Client: The target is a bacterial BrnT family toxin: MPDVNHILNEILFEWDSRKATTNLRKHGVRLELACEVFFDPFLYVVDEHEYVADELREKVIGLTRDWQLIFVVYVMREDRIRLVSAREATAAERMLYENQ

The starting nanobody is: EVQLLESGGGEVQPGGSLRLSCAASGFLFSMKVMSWYRQAPGKQREWVSTISSSGRTYYAESVKGRFTISRDNAKNTLYLQMSSLRAEDTAVYYCAAGNILSILSPKGSADDVLYWGQGTLVTVKP

The predicted pose of the binder on its target:
């Protein structure tokens, strides 16, 4: 599967290009935008995580530069962050972020 | 006020064990990546171990298999269990807090550390 490499602020991000297309269609969120949340100093780490195919998937909620609150599923790799999916945060998730 | 307060240092014989603790306050501990660094006299500060907010652990090659990092988010406390200690482990040990991006910095780089503790001295007798 073709992977996309994307550098933002000297941090390497990657994702599957087909999953990015599906994510945009399903959720209206470009994965390039989702990368921005990792630079939110108030990034909220969701305490629940899961393994898929022996790979730990982690979840965060954070603000983009334009103040959009995004829920991101990712995998930490040795030298990069692999994005799995991203979507706008729900009202309940916004409350978690705002009440932290 | 952010505080990271290390304890548990002391003198120990070679082959011995010590457990270091770091009590954290003034920030959201459970959201931070926590690390131990150490600095031997006359040397640069070096990375020892990191534990992510989700509990994933990383170790410098020189301590792998001998040191265990852990965290208790309910108590806002970071731990380092040190065993099979050697003279070269003698150093001041520092508790450090960073965000997720600190895992991606070259391991051993302190540039992404947000908060530092004051350090606790570990001396392994020759």
């Amino acid at each position: 599967m073709p992977d996309v490499n994307h550098i933002l602020n000297e941090i390497l991000f990657e994702w599957d290009s087909r999953k990015a297309t599906t994510n945009l269609r399903k959720h209206g969120v470009r994965l390039e935008l989702a990368c921005e949340v990792f630079f939110d100093p108030f990034l909220y780490v969701v305490d629940e995580h899961e393994y898929v195919a022996d790979e730990l998937r982690e979840k965060v909620i954070g603000l983009t530069r334009d103040w959009q609150l995004i829920f991101v599923v990712y995998v930490m790799r040795e030298d990069r962050i692999r994005l799995v999916s991203a979507r706008e945060a729900t009202a309940a998730e916004r409350m978690l972020y705002e009440n932290q | 006020e952010v505080q990271l307060l290390e304890s548990g240092g002391g003198e120990v014989q070679p082959g011995g064990s010590l457990r270091l603790s770091c009590a954290a306050s003034g920030f959201l501990f459970s959201m931070k990546v926590m690390s131990w660094y150490r600095q031997a006299p006359g040397k640069q500060r070096e990375w020892v171990s990191t534990i992510s907010s989700s509990g994933r652990t990383y170790y410098a090659e020189s301590v792998k298999g001998r040191f265990t990092i852990s965290r208790d988010n309910a108590k806002n406390t970071l731990y380092l269990q040190m065993s099979s200690l050697r003279a070269e482990d003698t150093a001041v040990y520092y508790c450090a807090a960073g965000n997720i991006l600190s895992i991606l910095s070259p391991k051993g780089s302190a540039d992404d550390v947000l908060y530092w503790g004051q350090g606790t001295l570990v001396t392994v007798k020759p």

Consultant: All structures and binding effects discussed here are predictions, not measurements.

Client: For binding to the target, is the I100L candidate an upgrade or a downgrade?

Consultant: A predicted downgrade. In the binder's CDR3 loop, Ile100 rests against target Tyr74, whereas leucine leaves no reliable pose. The two are equally large, so branching near the backbone may matter. Ile100 stays.

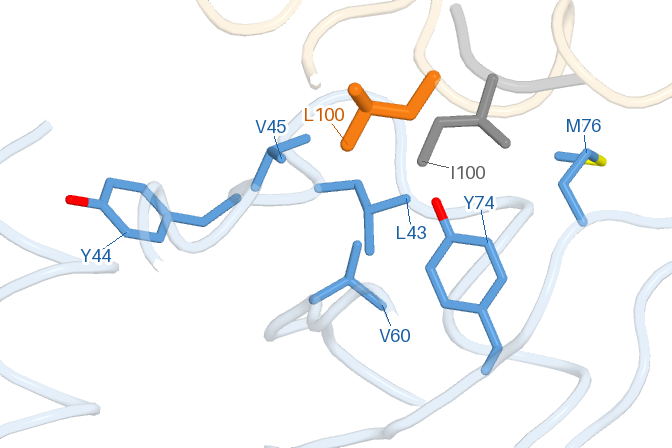
I100L overlaid on the earlier pose near target Tyr74 and Met76, with the old side chain gray, the new orange and target residues blue. The close-ups each come from a single predicted structure, whose polar contacts are dashed; only those that persist from model to model count as bonds in the text.

Client: Would S53I hurt how this binder sticks?

Consultant: Yes, it's predicted to hurt. Ser53 in CDR2 lies against target Val45, and with isoleucine the binder's placement becomes uncertain. Even beside a hydrophobic partner, there may be little room for bulk. Serine stays.

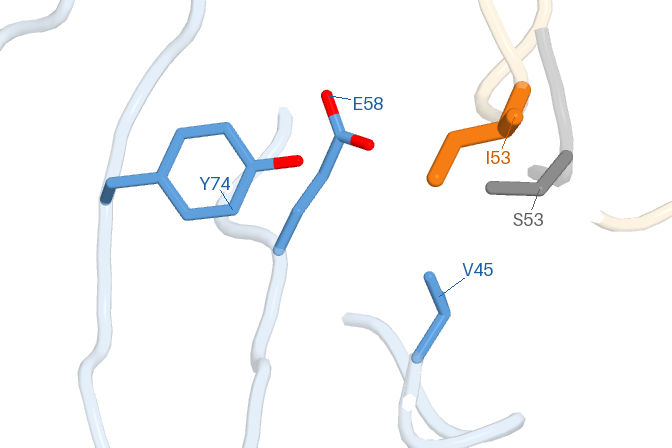
S53I near target Val45, Glu58 and Tyr74.

Client: Rank L101V against the running best: which binds more strongly?

Consultant: The variant appears stronger and becomes the running best. Like leucine, valine at this CDR3 position meets target Ile11, Phe38 and Phe39. Binder Asn99 also gains a hydrogen bond to the backbone of target Asp40. Perhaps the shorter side chain lets the loop settle closer while still covering that hydrophobic patch.

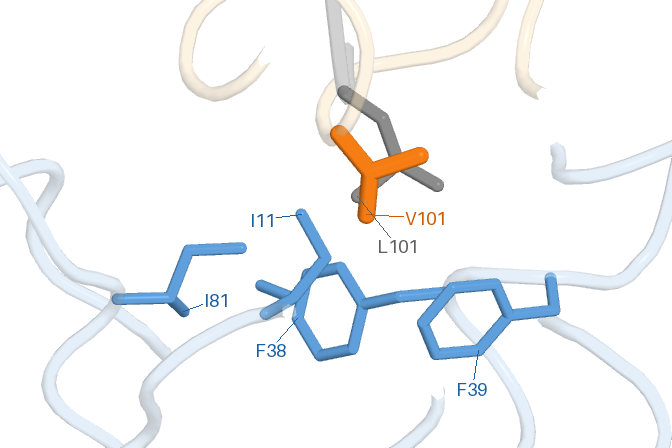
L101V beside target Ile11, Phe38 and Phe39.

Client: Does M31V+D112N improve complementarity at the interface?

Consultant: No, predicted binding worsens, so neither is kept. Met31 in CDR1 reaches target Tyr44 and Val45, but valine reaches only Val45. CDR3 residue 112 grazes target Ile11 and Phe39 either way. Losing the aromatic neighbour is a plausible cause, though the two mutations cannot be separated.

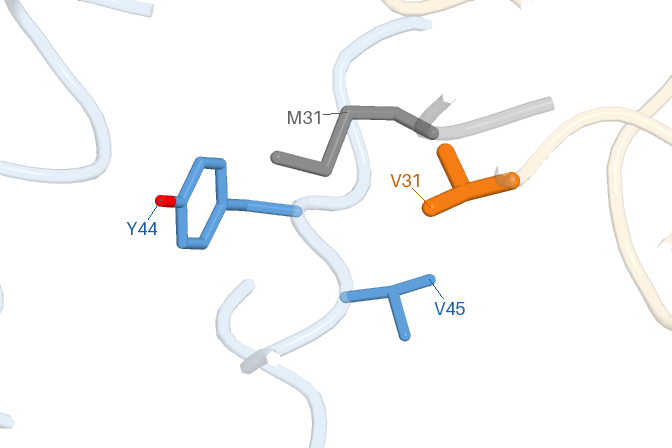
M31V beside target Tyr44 and Val45.

Client: Is binding worse or better with I103V?

Consultant: Neither; it is modelled as about the same. Both side chains at this CDR3 position contact target Met76, suggesting that isoleucine's extra carbon adds little. The running best keeps Ile103.

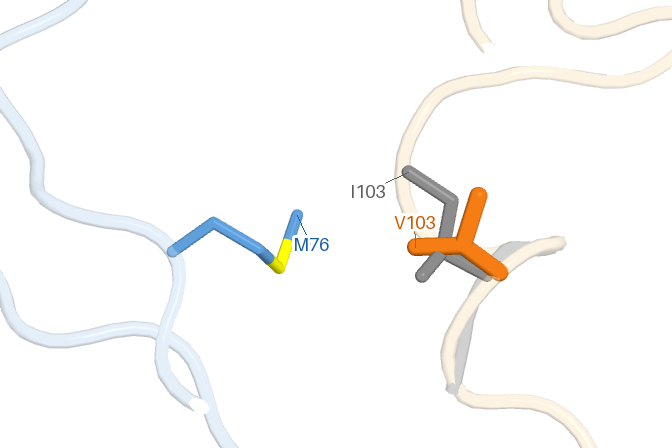
I103V next to target Met76.

Client: Tell me if V101F compromises binding.

Consultant: Yes, severely, according to the prediction. Binder Val101 nestles against target Ile11, Phe38 and Phe39, while phenylalanine yields no dependable pose. An aromatic ring suits those neighbours chemically but is probably too large. Valine stays.

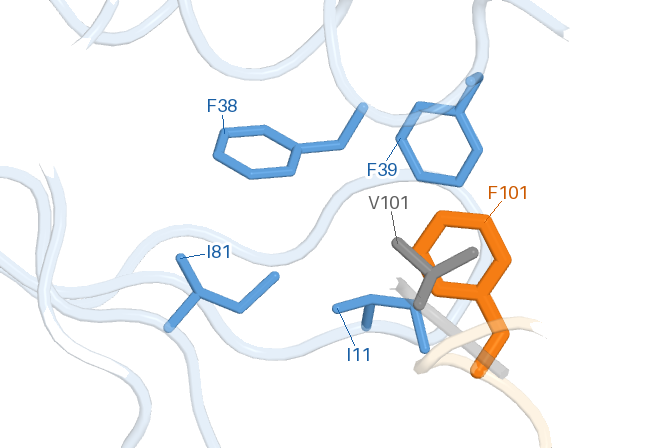
V101F among target Ile11, Phe38, Phe39 and Ile81.

Client: Is S53R+S105D an upgrade or a downgrade?

Consultant: A large predicted downgrade, and both are dropped. In the running best, binder Ser53 only brushes target Val45, and CDR3's Ser105 brushes target Ile11. The candidate cannot be placed confidently. Charges beside nonpolar residues may be costly, but either mutation could be responsible.

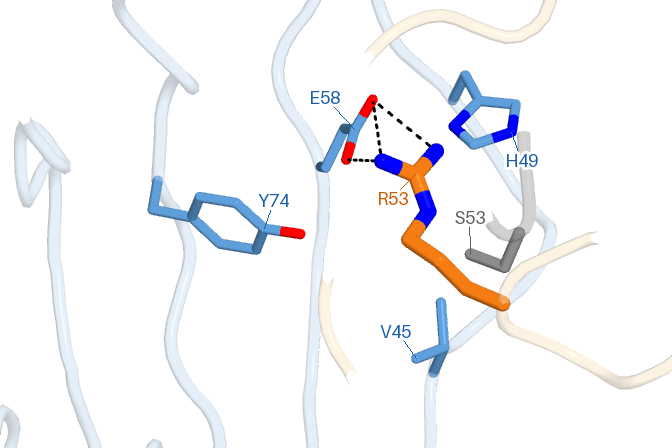
S53R near target Val45, His49 and Glu58.

Client: Would S105D+L114Y hurt binding?

Consultant: Yes, it's expected to, so neither carries forward. Binder Asp105 loses serine's faint contact with target Ile11, while CDR3 residue 114 leans on target Pro41 as either leucine or tyrosine. Both candidates containing Asp105 fare worse, which casts suspicion on its charge without isolating it.

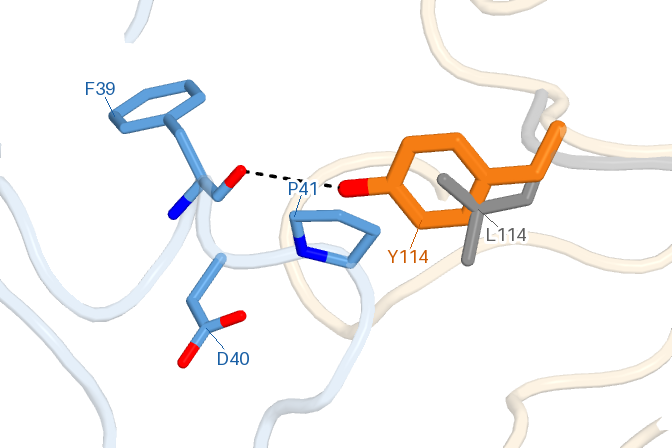
L114Y beside target Phe39, Asp40 and Pro41.

Client: How does I100V+S105V rank against the running best?

Consultant: The variant is predicted to bind more strongly, and both mutations carry forward. Binder Ile100 by now touches target Phe38, Tyr74 and Met76; valine keeps the first two. Binder Val105, like serine, only skims target Ile11. Binder Asn99 adds a hydrogen bond to the backbone of target Pro41, so the loop may sit better, though neither mutation can take sole credit.

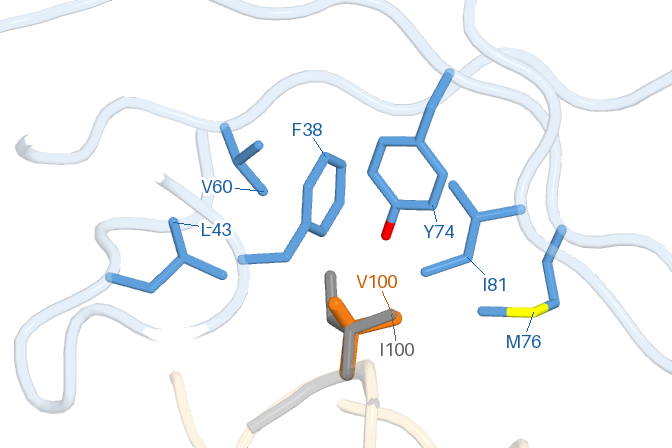
I100V among target Phe38, Tyr74 and Met76.

Client: On this new background, does S53I improve complementarity?

Consultant: No, computed binding worsens sharply. Binder Ser53 lightly touches target Val45, and isoleucine again gives no trustworthy pose. That strengthens the inference that this spot favors something small, and serine stays.

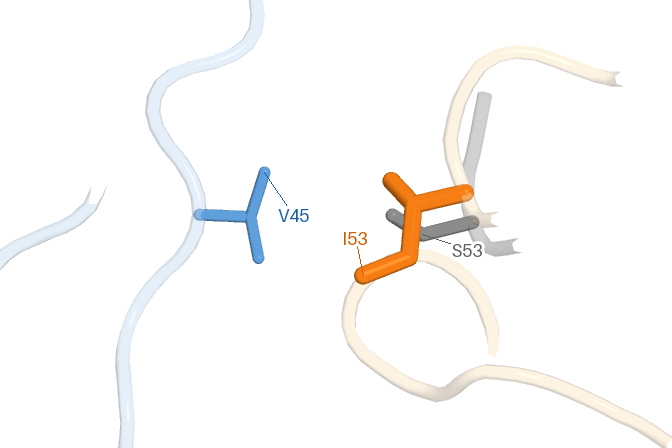
S53I next to target Val45.

Client: Is binding worse or better with M31N?

Consultant: Better, by prediction, and it joins the running best. Binder Met31 here contacts only target Tyr44. Asparagine touches both Tyr44 and Val45 and hydrogen-bonds to the latter's backbone, while CDR1's Leu28 shifts from target Gln100 to Tyr44. The amide probably helps by engaging a target strand in a way methionine cannot.

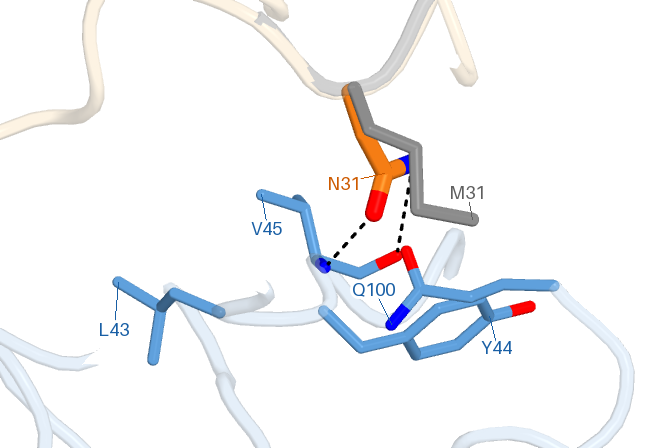
M31N beside target Tyr44 and Val45.

Client: Tell me if N99M compromises binding.

Consultant: Yes, modelled binding is far weaker, so it is dropped. Asn99 in CDR3 hydrogen-bonds to the backbone of target Asp40 and Pro41 and touches target Leu43. Methionine merely lies against target Phe39 and Pro41. Binder Lys32 also loses its bond to that proline's backbone, and binder Val100 loses a contact with target Met76 that it makes in the running best. Nonpolar packing apparently cannot replace this polar network.

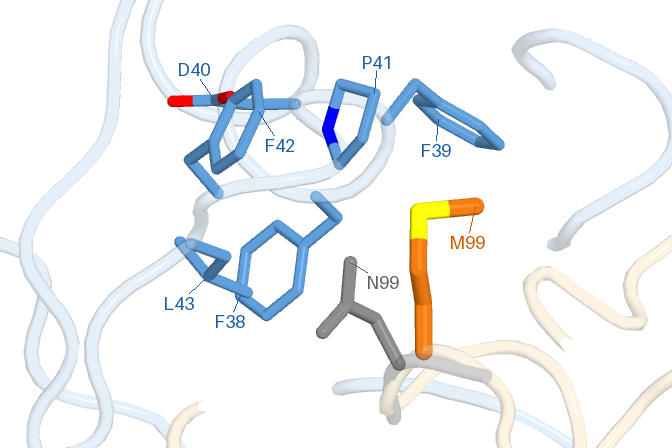
N99M near target Phe39, Asp40, Pro41 and Leu43.

Client: Is K32T+N99W an upgrade or a downgrade?

Consultant: A steep predicted downgrade; neither is kept. Lys32 in CDR1 and Asn99 in CDR3 both bond to the target backbone around Pro41, and replacing them leaves no credible pose. Losing those bonds is a likely reason, though each mutation's share is unclear.

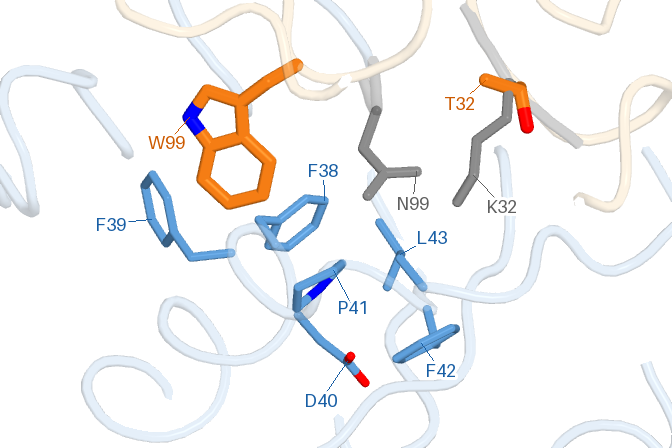
K32T+N99W overlaid on the earlier pose near target Asp40, Pro41 and Leu43.

Client: Would N99W alone hurt?

Consultant: Yes, it's predicted to hurt badly. Tryptophan touches target Pro41 but lacks asparagine's backbone bonds. Binder Leu28 leaves target Tyr44, and binder Asn31 leaves target Val45. New hydrogen bonds, from Asn31 to the backbone of target Leu43 and from binder Ser54 to target Glu58, fail to compensate. The bulky ring may shift the whole binder. Asn99 stays.

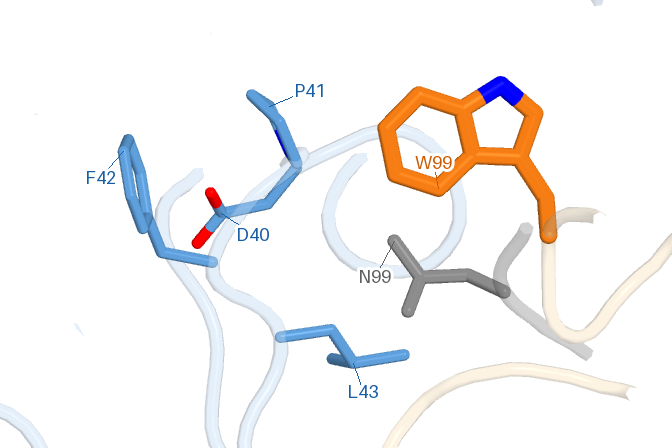
N99W beside target Asp40, Pro41, Phe42 and Leu43.

Client: Rank N99I+L104W against the running best.

Consultant: The running best is predicted to bind far more strongly, and stands. In CDR3, Trp104 keeps leucine's contacts with target Ile11, Met76, Asp79, Arg80 and Ile81 and adds a hydrogen bond to the backbone of target Glu78. Binder Arg56 gains a salt bridge with target Glu58. But binder Ile99, like methionine, trades backbone bonds for packing, with the same losses at binder Lys32 and Val100. That resemblance points to position 99, leaving tryptophan's own effect unknown.

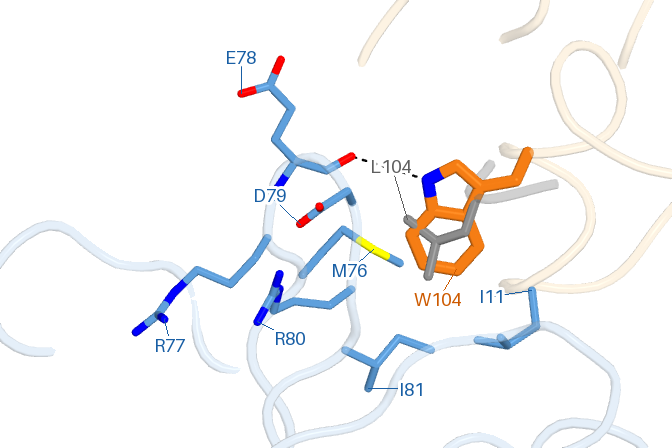
L104W among target Ile11, Met76, Glu78 and Ile81.

Client: Does N31L+L104H improve complementarity?

Consultant: No, expected binding is much worse, with no convincing pose, and both are dropped. Leucine cannot reproduce binder Asn31's side-chain hydrogen bonding near target Val45, and histidine brings polarity where binder Leu104 meets target Ile11, Met76 and Ile81. Either could explain the loss.

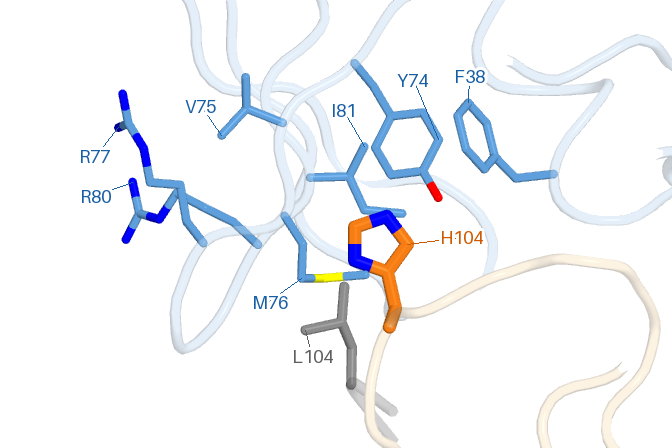
L104H overlaid on the earlier pose near target Met76, Arg80 and Ile81.

Client: Which design is best overall?

Consultant: The one carrying M31N+I100V+L101V+S105V, which has a confidently modelled interface and is predicted to bind far better than the start: EVQLLESGGGEVQPGGSLRLSCAASGFLFSNKVMSWYRQAPGKQREWVSTISSSGRTYYAESVKGRFTISRDNAKNTLYLQMSSLRAEDTAVYYCAAGNVVSILVPKGSADDVLYWGQGTLVTVKP

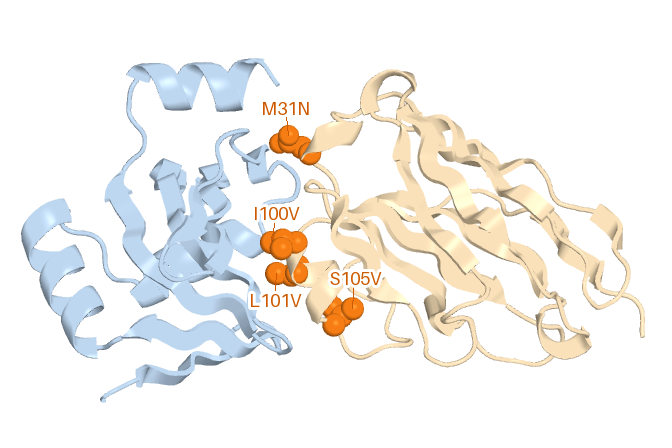
The final complex, with the target pale blue, the binder pale orange and side chains differing from the start as orange spheres.

Client: What does this target want from a binder?

Consultant: The predictions favor polar side chains that grip its backbone: binder Asn99 at target Asp40 and Pro41, binder Lys32 at that same proline, and binder Asn31 at target Val45.

They also favor modestly sized aliphatic residues on its hydrophobic surface. Binder Val100 covers target Phe38, Tyr74 and Met76; binder Val101 covers target Ile11, Phe38 and Phe39; and binder Leu104 spans target Ile11, Met76 and Asp79 through Ile81. Binder Leu28 and Leu114 add contacts with target Tyr44 and Pro41, respectively.

In the binder, they argue against hydrophobic replacements for Asn99, bulk at 53 or 101, leucine at 100 and, less certainly, negative charge at 105.